# Mutating a minibinder against a bacterial aldolase

The binder covers a patch near the target's N-terminus, where helices and loops present a mixture of charged, polar and hydrophobic side chains. The target is the bifunctional 2-keto-4-hydroxyglutarate aldolase/2-keto-3-deoxy-6-phosphogluconate aldolase from the Terrabacteria group, and the binder is a helical protein of 64 residues.

Target sequence: MIKNTVCRKIKECGIVAVIRAQNEASALKIADACYQGGIDAIEITFTVSGAAQVIRRLSELYSNSSMIIGAGSVIDVPTAHEAIDAGATFVVGPGFDPDVQHYCKEQKIPYIPGCFTVTEMMQAMKSGVEIIKLFPGSLAGPDYVKAVRGPLPTIQLMPTGGVSLDNLQAWFDSGVIAVGVGGEITAPAKTNDYDAVKKRAEVFVSRIKKIRQG

Starting binder: MSREALDRLIRLVNRIHRAYRLRRRAIEAEAKRNGTEGSPGFRRKMRALERWVEATDREVERAA

Predicted complex (target, then binder):
């Protein structure tokens, strides 16, 4: 049950840090800052070349830890194959591709597709997808999650895009199982301030714990 | 399940995934050396690796 354990970890963490890897050195420092801040789930986006090498290096460095390392922006099977071969234990896409789902299912790796409409969500759920990225989250908002959960009460949504400390309570009140966060955590890396990345990670983790305690 | 128990399972998952990748690379490297990429023999080895993953998945289930 490797797939189920990774999905449980994402839900337990409540947050996935989205890292846009421009180079290996920066990606490693951001990942370490997130991990030290208490975020045990990261996704390395395939928006630039070199993402596979970053994943490979991270999977080696964290192979004996509780960190899970995923790939983001995966839009086709060759990219999913490259990511999993490099060491990704979950695959995130901006949309739902049934061929990518089929491939990930065969590899026993969770696929977390981006969906916006109810039809896309229903298609993903029917294919065996457990966690769905609500994307773009900034366009949807927490009230959209409440509306979707009416007819789909068991749906497990992770909004990505526009998630901040200011709206985090509202997101979790709407019934999401986790959030994806990028620049709100990683932006200080642009000026090499990895201590600030760690501190932001700590604040998000602490806030999620408080929200979940009730 | 406690956070600590889940983290132990994740470490096991990470080790298994790493072992799978190493075995897959070894099969692929052998096929490349022998010019047998995509052959029936190569495909049999890949299917055996899939069976190994299924058996190992049961082990993870017992640890949970």
């Amino acid at each position: 049950m490797i797939k189920n354990t990774v999905c449980r970890k994402i839900k337990e963490c409540g947050i996935v840090a989205v890292i846009r890897a421009q180079n290996e050195a920066s990606a490693l420092k951001i990942a370490d800052a997130c991990y030290q801040g208490g975020i045990d789930a990261i996704e390395i986006t395939f928006t630039v070349s070199g993402a596979a090498q970053v994943i490979r290096r991270l999977s080696e460095l964290y192979s004996n830890s509780s960190m899970i390392i995923g790939a983001g922006s995966v839009i086709d099977v060759p990219t999913a194959h490259e990511a999993i071969d490099a060491g990704a234990t979950f695959v995130v896409g901006p949309g739902f591709d049934p061929d990518v789902q089929h491939y990930c299912k065969e590899q026993k790796i969770p696929y977390i597709p981006g969906c916006f409409t109810v039809t896309e969500m229903m298609q993903a759920m029917k294919s065996g997808v457990e966690i769905i990225k609500l994307f773009p989250g900034s366009l949807a908002g927490p009230d959209y999650v409440k509306a979707v959960r009416g007819p789909l009460p068991t749906i497990q949504l992770m909004p990505t895009g526009g998630v901040s400390l200011d709206n985090l309570q509202a997101w979790f009140d709407s019934g999401v199982i986790a959030v994806g966060v990028g620049g709100e955590i990683t932006a200080p890396a642009k000026t090499n301030d990895y201590d600030a990345v760690k501190k932001r990670a700590e604040v998000f983790v602490s806030r999620i714990k408080k929200i979940r305690q009730g | 399940m406690s956070r600590e128990a889940l983290d132990r399972l994740i470490r096991l998952v990470n080790r298994i995934h790493r072992a799978y990748r190493l075995r897959r690379r070894a099969i692929e490297a052998e096929a490349k050396r022998n010019g047998t990429e995509g052959s029936p023999g190569f495909r049999r080895k890949m299917r055996a690796l899939e069976r190994w993953v299924e058996a190992t998945d049961r082990e993870v289930e017992r640890a949970a």

Nothing here has been measured: all structures and effects on binding are a model's predictions. Each round mutates the binder, starting from the best design so far, and is judged against that design.

Round 1. Per the model, Arg21 to Glu with Arg25 to Leu probably lowers affinity. Both sit on the binder's first helix. Arg21 hydrogen-bonds to target Ser59 and rests against Asp85 and Gly87, while Arg25 bonds to the Asp85 backbone. The shorter replacements hardly reach the target, and Glu21 puts a negative charge near Asp85, which may outweigh any relief of repulsion between binder Arg25 and target Arg56. The starting design stays.

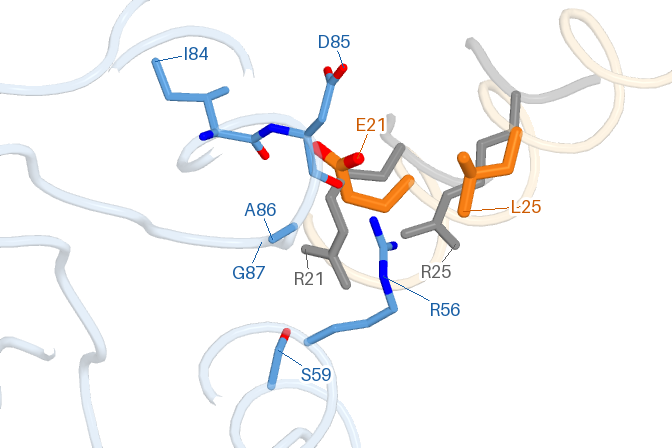
Arg21 to Glu and Arg25 to Leu, with old side chains gray, new ones orange, and target residues including Arg56, Ser59 and Asp85 blue. Here and below, any dashes link polar atoms that lie close in one sampled model; the text follows the consensus of the predictions, so the two can differ.

Round 2. His17 to Ile with Val60 to Tyr is expected to weaken binding. His17 touches target Gly87 and Thr89 and makes a hydrogen bond to the Ala88 backbone, which an isoleucine side chain cannot do. Val60, on the second helix, only grazes the target. The model cannot place this variant reliably, so the cause is uncertain, and the pair is dropped.

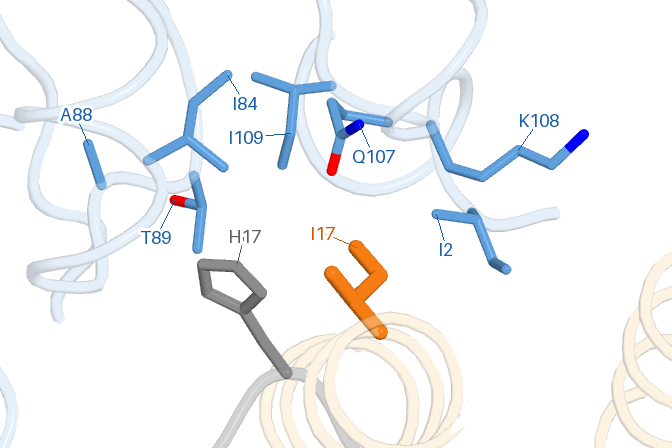
His17 to Ile near target Ala88, Thr89 and Lys108.

Round 3. Arg3 to Lys with Leu9 to Gln probably improves predicted binding. Binder Lys3 still lies against target Glu12 and near the like-charged Lys9, but lacks the arginine's salt bridge to Asp40. Gln9 merely brushes target Thr5 and Arg8. Farther along the helix, binder Arg24 gains a hydrogen bond to target Gln107. These contacts do not clearly explain the gain, but both mutations are carried forward.

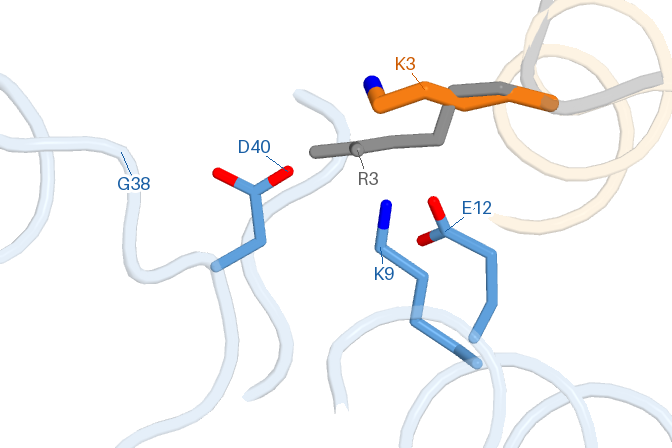
Arg3 to Lys beside target Lys9, Glu12 and Asp40.

Round 4. Leu6 to Phe with Gln9 to Thr: a far worse binder in the prediction. Leu6 nestles against target Arg8, Lys9 and Glu12, whose side chains offer hydrocarbon stems. A rigid ring may fit poorly there, and threonine suits a helix less well than glutamine. With no trustworthy model of the complex, both ideas remain guesses. Neither mutation is kept.

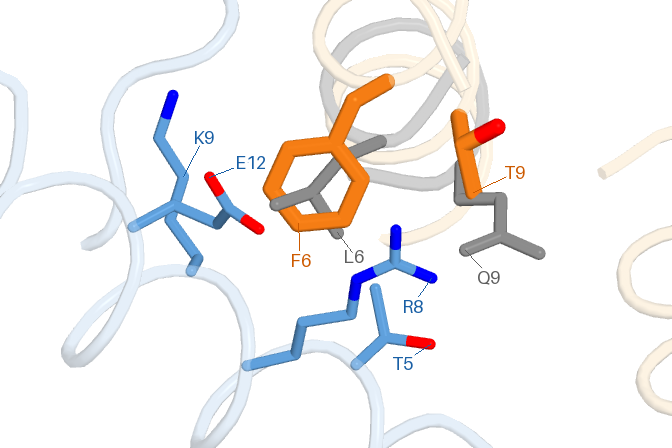
Leu6 to Phe and Gln9 to Thr facing target Thr5, Arg8, Lys9 and Glu12.

Round 5. The computed effect of His17 to Tyr with Asp57 to Glu is favorable. The binder shifts on the target: position 17 leaves target Gly87 and Thr89 for Lys108, and position 57, on the second helix, moves from target Met1 to Ile2 and Lys3. Both new side chains are longer, which may support the new placement, though their contributions cannot be separated. Both are kept.

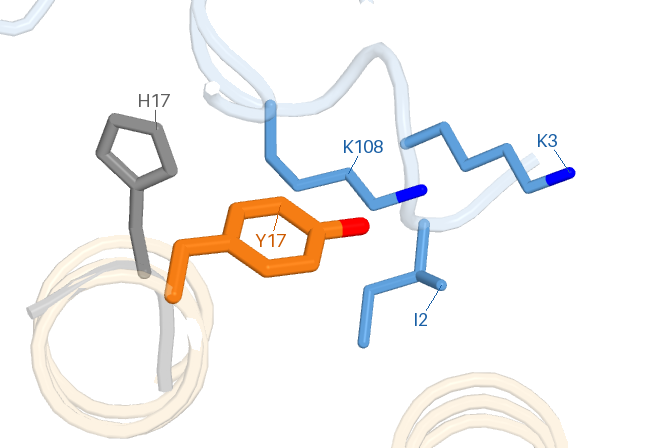
His17 to Tyr near target Ile2, Lys3 and Lys108, with the old binder laid onto the new pose.

Round 6. One would expect the variant with Gln9 to Tyr and Arg11 to Tyr to bind more weakly than the best design so far. Tyr9 still touches target Thr5 but gives up the hydrogen bond to Arg8. Tyr11 trades a bond to the target's Ser65 backbone for one to Asn64. Binder Val13 and Glu57 also lose target Ile2, suggesting that the added bulk disturbs neighboring packing. The pair is discarded.

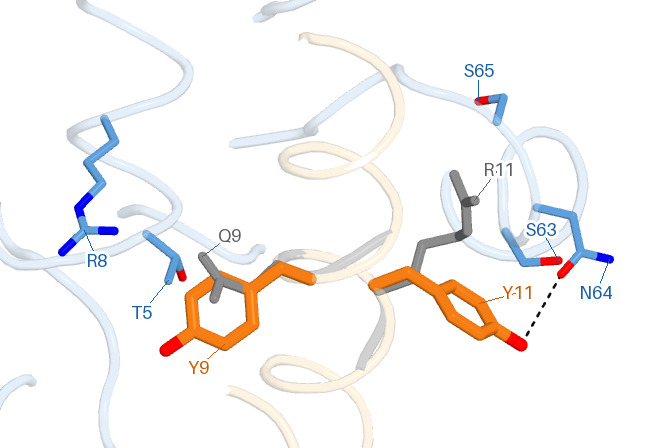
Arg11 to Tyr and Gln9 to Tyr with target Thr5, Arg8, Asn64 and Ser65.

Round 7. According to the model, Arg11 to Lys with Glu50 to Gln probably reduces affinity. Lys11 touches target Ser65 without the arginine's hydrogen bond. On the second helix, neutral Gln50 cannot keep the salt bridge to target Lys108, and as the pose shifts, binder Tyr20 loses its hold on target Glu106 and Lys108. Either mutation could be responsible, and neither is retained.

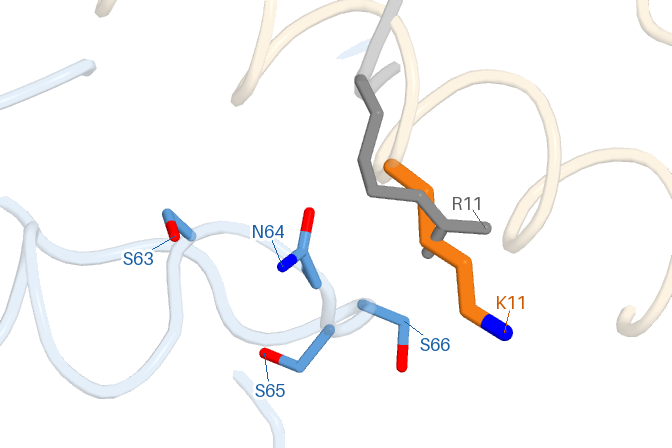
Arg11 to Lys beside the target loop from Ser63 to Ser66.

Round 8. Arg24 to Lys with Glu50 to Asn is expected to weaken binding. Lys24 keeps the positive charge but loses the salt bridge to target Glu106, while Asn50 loses the one to target Lys108 and finds no lasting partner. The binder shifts again, so these charge pairs may help to set its position. The best design so far is unchanged.

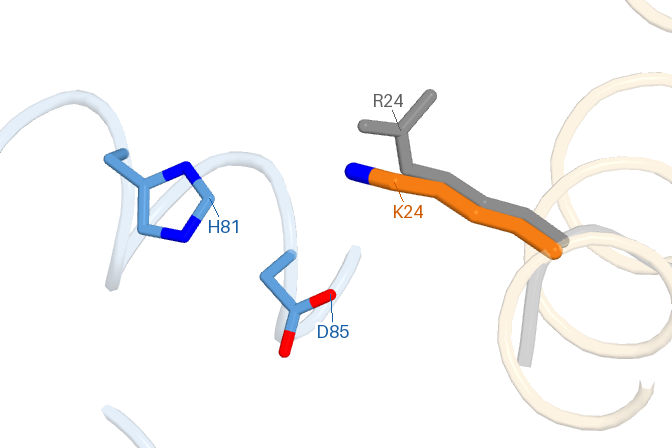
Arg24 to Lys near target His81 and Asp85, with the old binder superposed on the new pose.

Round 9. Arg11 to Pro probably improves binding, as modelled. Proline keeps the contact with target Asn64 and loses the hydrogen bond to the Ser65 backbone, while binder Gln9 switches its hydrogen bond from target Arg8 to Thr5. Proline usually strains a helix, and the contacts offer no clear reason for the gain. The mutation joins the best design so far.

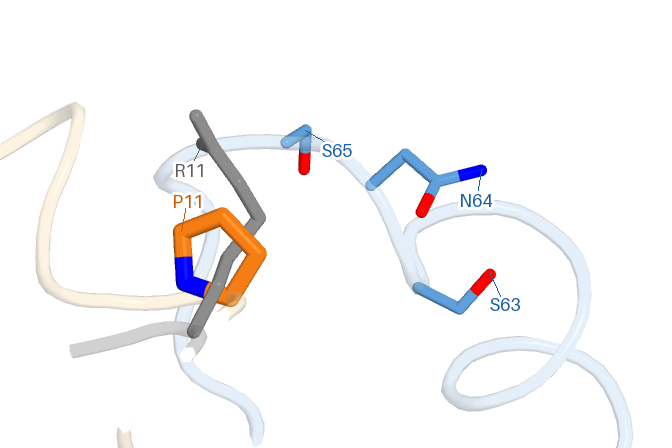
Arg11 to Pro beside target Ser63, Asn64 and Ser65.

Round 10. Gln9 to Thr with Arg24 to Asn: a much weaker predicted binder. Gln9 lies against target Ile2 and hydrogen-bonds to Thr5, whereas threonine only skims Thr5. Asn24 has neither the length nor the charge to form the salt bridge with target Glu106. Both ends of the first helix's contact surface seem to loosen, and the pair is dropped.

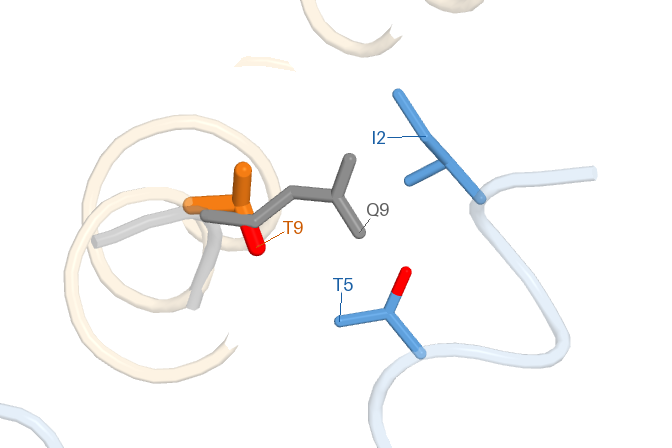
Gln9 to Thr next to target Ile2 and Thr5.

Round 11. The predicted effect of Lys3 to Gln with Glu61 to Lys is about neutral. Gln3 keeps the contact with target Glu12 and removes a positive charge near target Lys9. Lys61 gives up the glutamate's contacts with target Met1 and Ile2, bonds to Thr5 and approaches the like-charged Arg8. Gains and losses may cancel, and the best design so far stands.

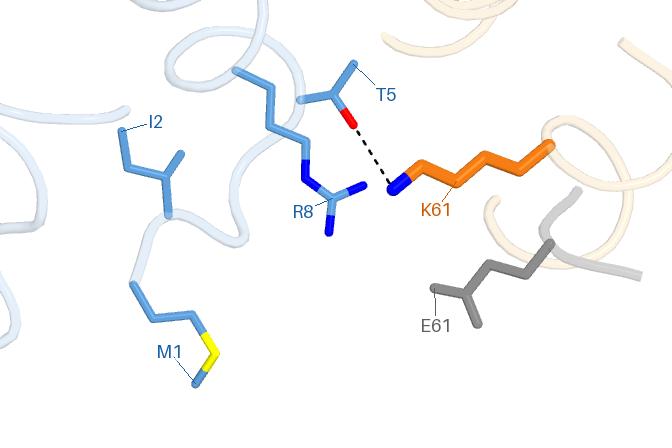
Glu61 to Lys among target Met1, Ile2, Thr5 and Arg8.

Round 12. One would expect the Tyr17 to Arg variant to bind more weakly. Tyr17 lies against target Lys3 and Lys108 and hydrogen-bonds to the Lys3 backbone, whereas arginine turns to target Thr89 and Ile109. This lone mutation suggests that a neutral ring with a hydroxyl suits the lysines better than another positive charge. Tyr17 stays.

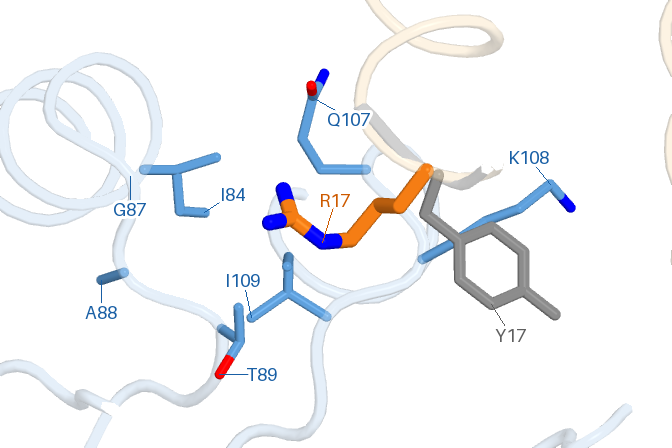
Tyr17 to Arg near target Thr89, Lys108 and Ile109.

Round 13. Per the model, Arg24 to Phe with Glu50 to Met probably lowers affinity sharply. Phe24 leans on target Gln107 and Met50 on target Lys108, but the salt bridges to Glu106 and Lys108 are gone. Hydrophobic contact appears to be a poor substitute for charge pairing on this polar stretch, and neither mutation is kept.

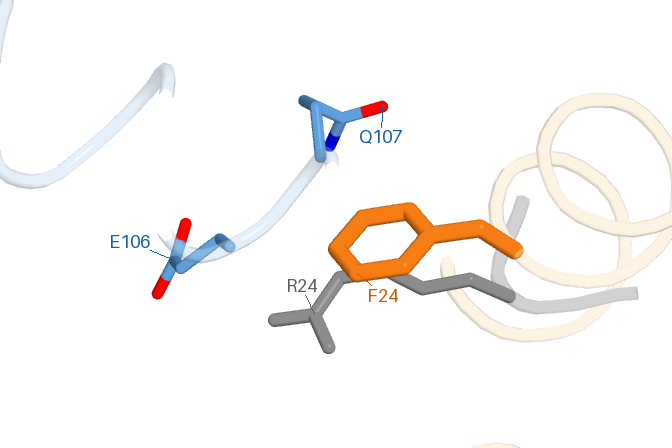
Arg24 to Phe beside target Glu106 and Gln107.

Round 14. Tyr20 to Pro with Glu57 to Asp is expected to weaken binding greatly. Tyr20 bonds to the backbone of target Glu106 and lies along Lys108, while Glu57 touches target Ile2. Proline removes the ring and may bend the helix, and aspartate has less reach. The variant's placement is too uncertain to check either explanation, and it is set aside.

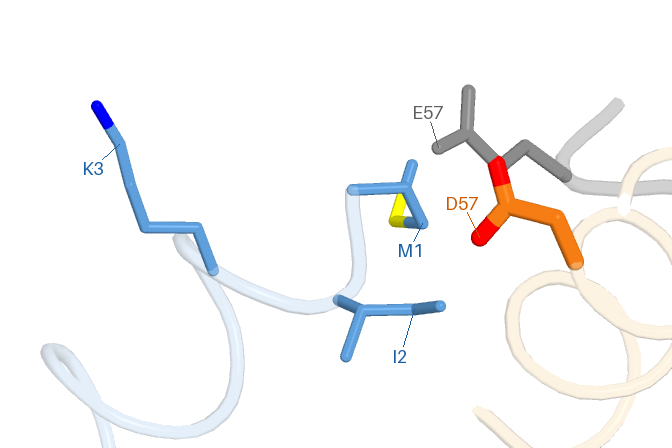
Glu57 to Asp near target Met1, Ile2 and Lys3.

Round 15. Glu50 to Arg probably impairs binding, the model indicates. Reversing the charge removes the salt bridge to target Lys108, and the arginine scarcely reaches target Glu106. Made alone, this mutation supports the inference that losing the same bridge contributes to the results with glutamine, asparagine and methionine. Glu50 remains.

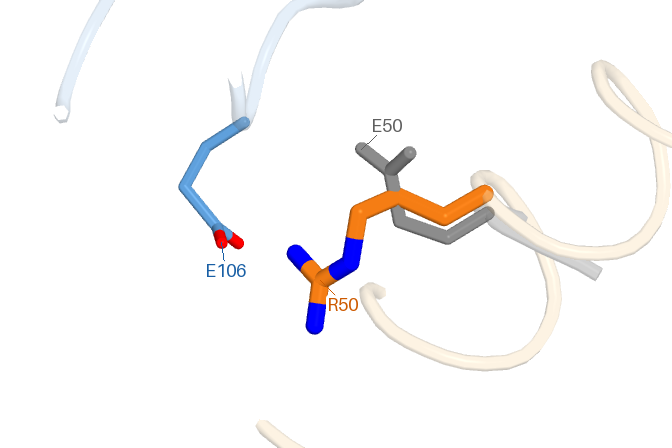
Glu50 to Arg near target Glu106, with the old binder overlaid on the new pose.

Round 16. Gln9 to Tyr with Tyr17 to Leu: a far worse binder by computation. Tyr9 touches target Thr5 without hydrogen-bonding to it. Leu17 finds target Ile2, Thr89 and Ile109 but abandons Lys3 and Lys108. The new packing apparently fails to repay the hydrogen bonds lost at both positions, and the pair is discarded.

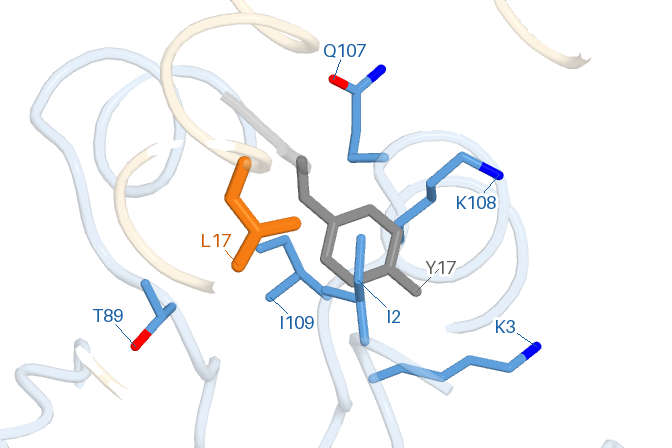
Tyr17 to Leu among target Ile2, Lys3, Thr89, Lys108 and Ile109.

Round 17. The modelled effect of Pro11 to Ala with Tyr20 to Thr is strongly detrimental. Ala11 makes only glancing contact around target Asn64, and Thr20 holds neither Glu106 nor Lys108 of the target, presumably for lack of reach. Binder Asn14 gains hydrogen bonds to the target backbone at Ser65 and Met67, evidently without making up the loss. Neither mutation is kept.

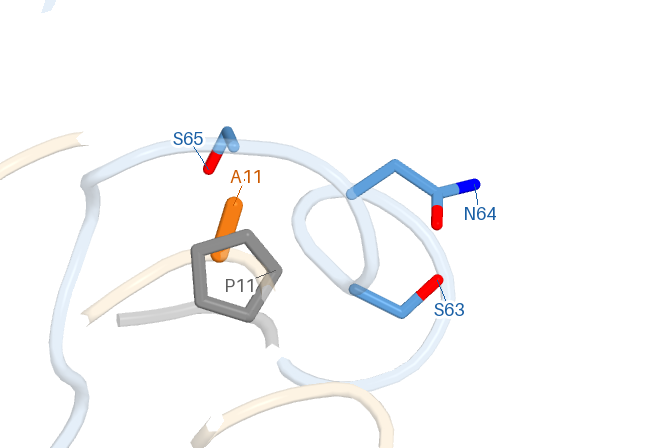
Pro11 to Ala beside target Ser63, Asn64 and Ser65.

Round 18. One would expect the variant with Val13 to Ala and Ile16 to Thr to bind less tightly. Ala13 still meets target Ile2 and Thr5, while Thr16 loses the isoleucine's faint contact with Ile2. Smaller, less hydrophobic side chains probably cover this patch less well, and the variant is dropped.

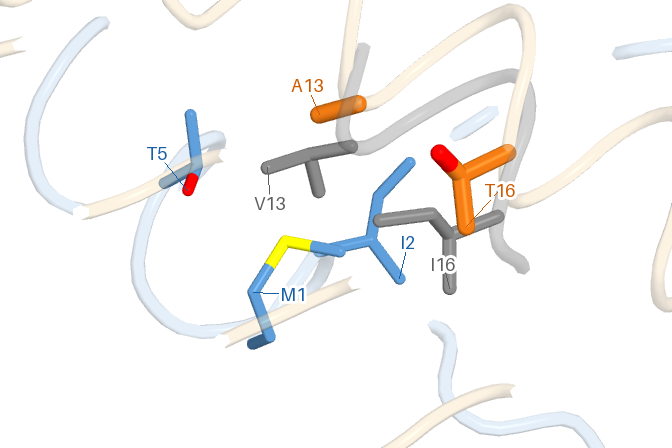
Val13 to Ala and Ile16 to Thr facing target Met1, Ile2 and Thr5.

The best design overall comes from round 9 and is predicted to bind far better than the start, with a confidently modelled interface. It carries Arg3 to Lys, Leu9 to Gln, Arg11 to Pro, His17 to Tyr and Asp57 to Glu.

Final binder: MSKEALDRQIPLVNRIYRAYRLRRRAIEAEAKRNGTEGSPGFRRKMRALERWVEATEREVERAA

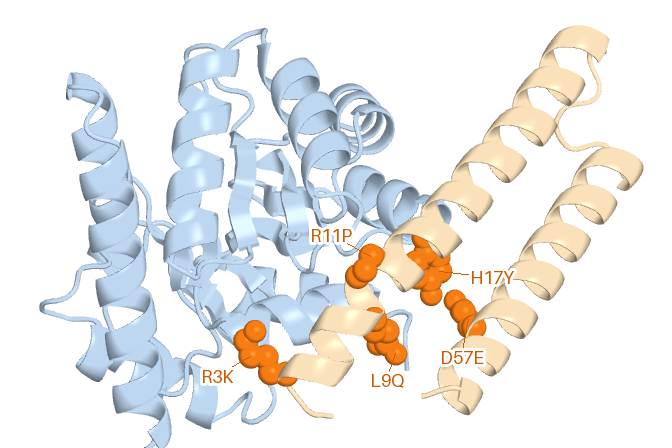
The final complex, with the target pale blue, the binder pale orange and the mutated side chains as orange spheres.

Against this target, the predictions favor a first helix that lays aliphatic side chains (Leu6, Ile10 and Val13) on the target's N-terminal segment, with Gln9 hydrogen-bonding to target Thr5. Binder Glu57, Val60 and Glu61 cover target Ile2 from the second helix. Proline is favored at binder position 11, beside target Asn64, for reasons that remain unclear.

Around target Glu106 and Lys108, the predictions favor tyrosines at binder positions 17 and 20, which combine packing on lysine with hydrogen bonds to the target backbone. They also favor complementary charges: binder Arg24 with target Glu106, Glu50 with target Lys108, and Arg25 with target Asp85, alongside the long Arg21 reaching target Gln107. The evidence is cleanest for Pro11, Tyr17 and Glu50, where single mutations isolate the effect. The changes to avoid, by these predictions, are neutralizing or reversing those salt bridges, trading hydrogen bonds for hydrophobic bulk, and shortening the side chains that span the gap to the target.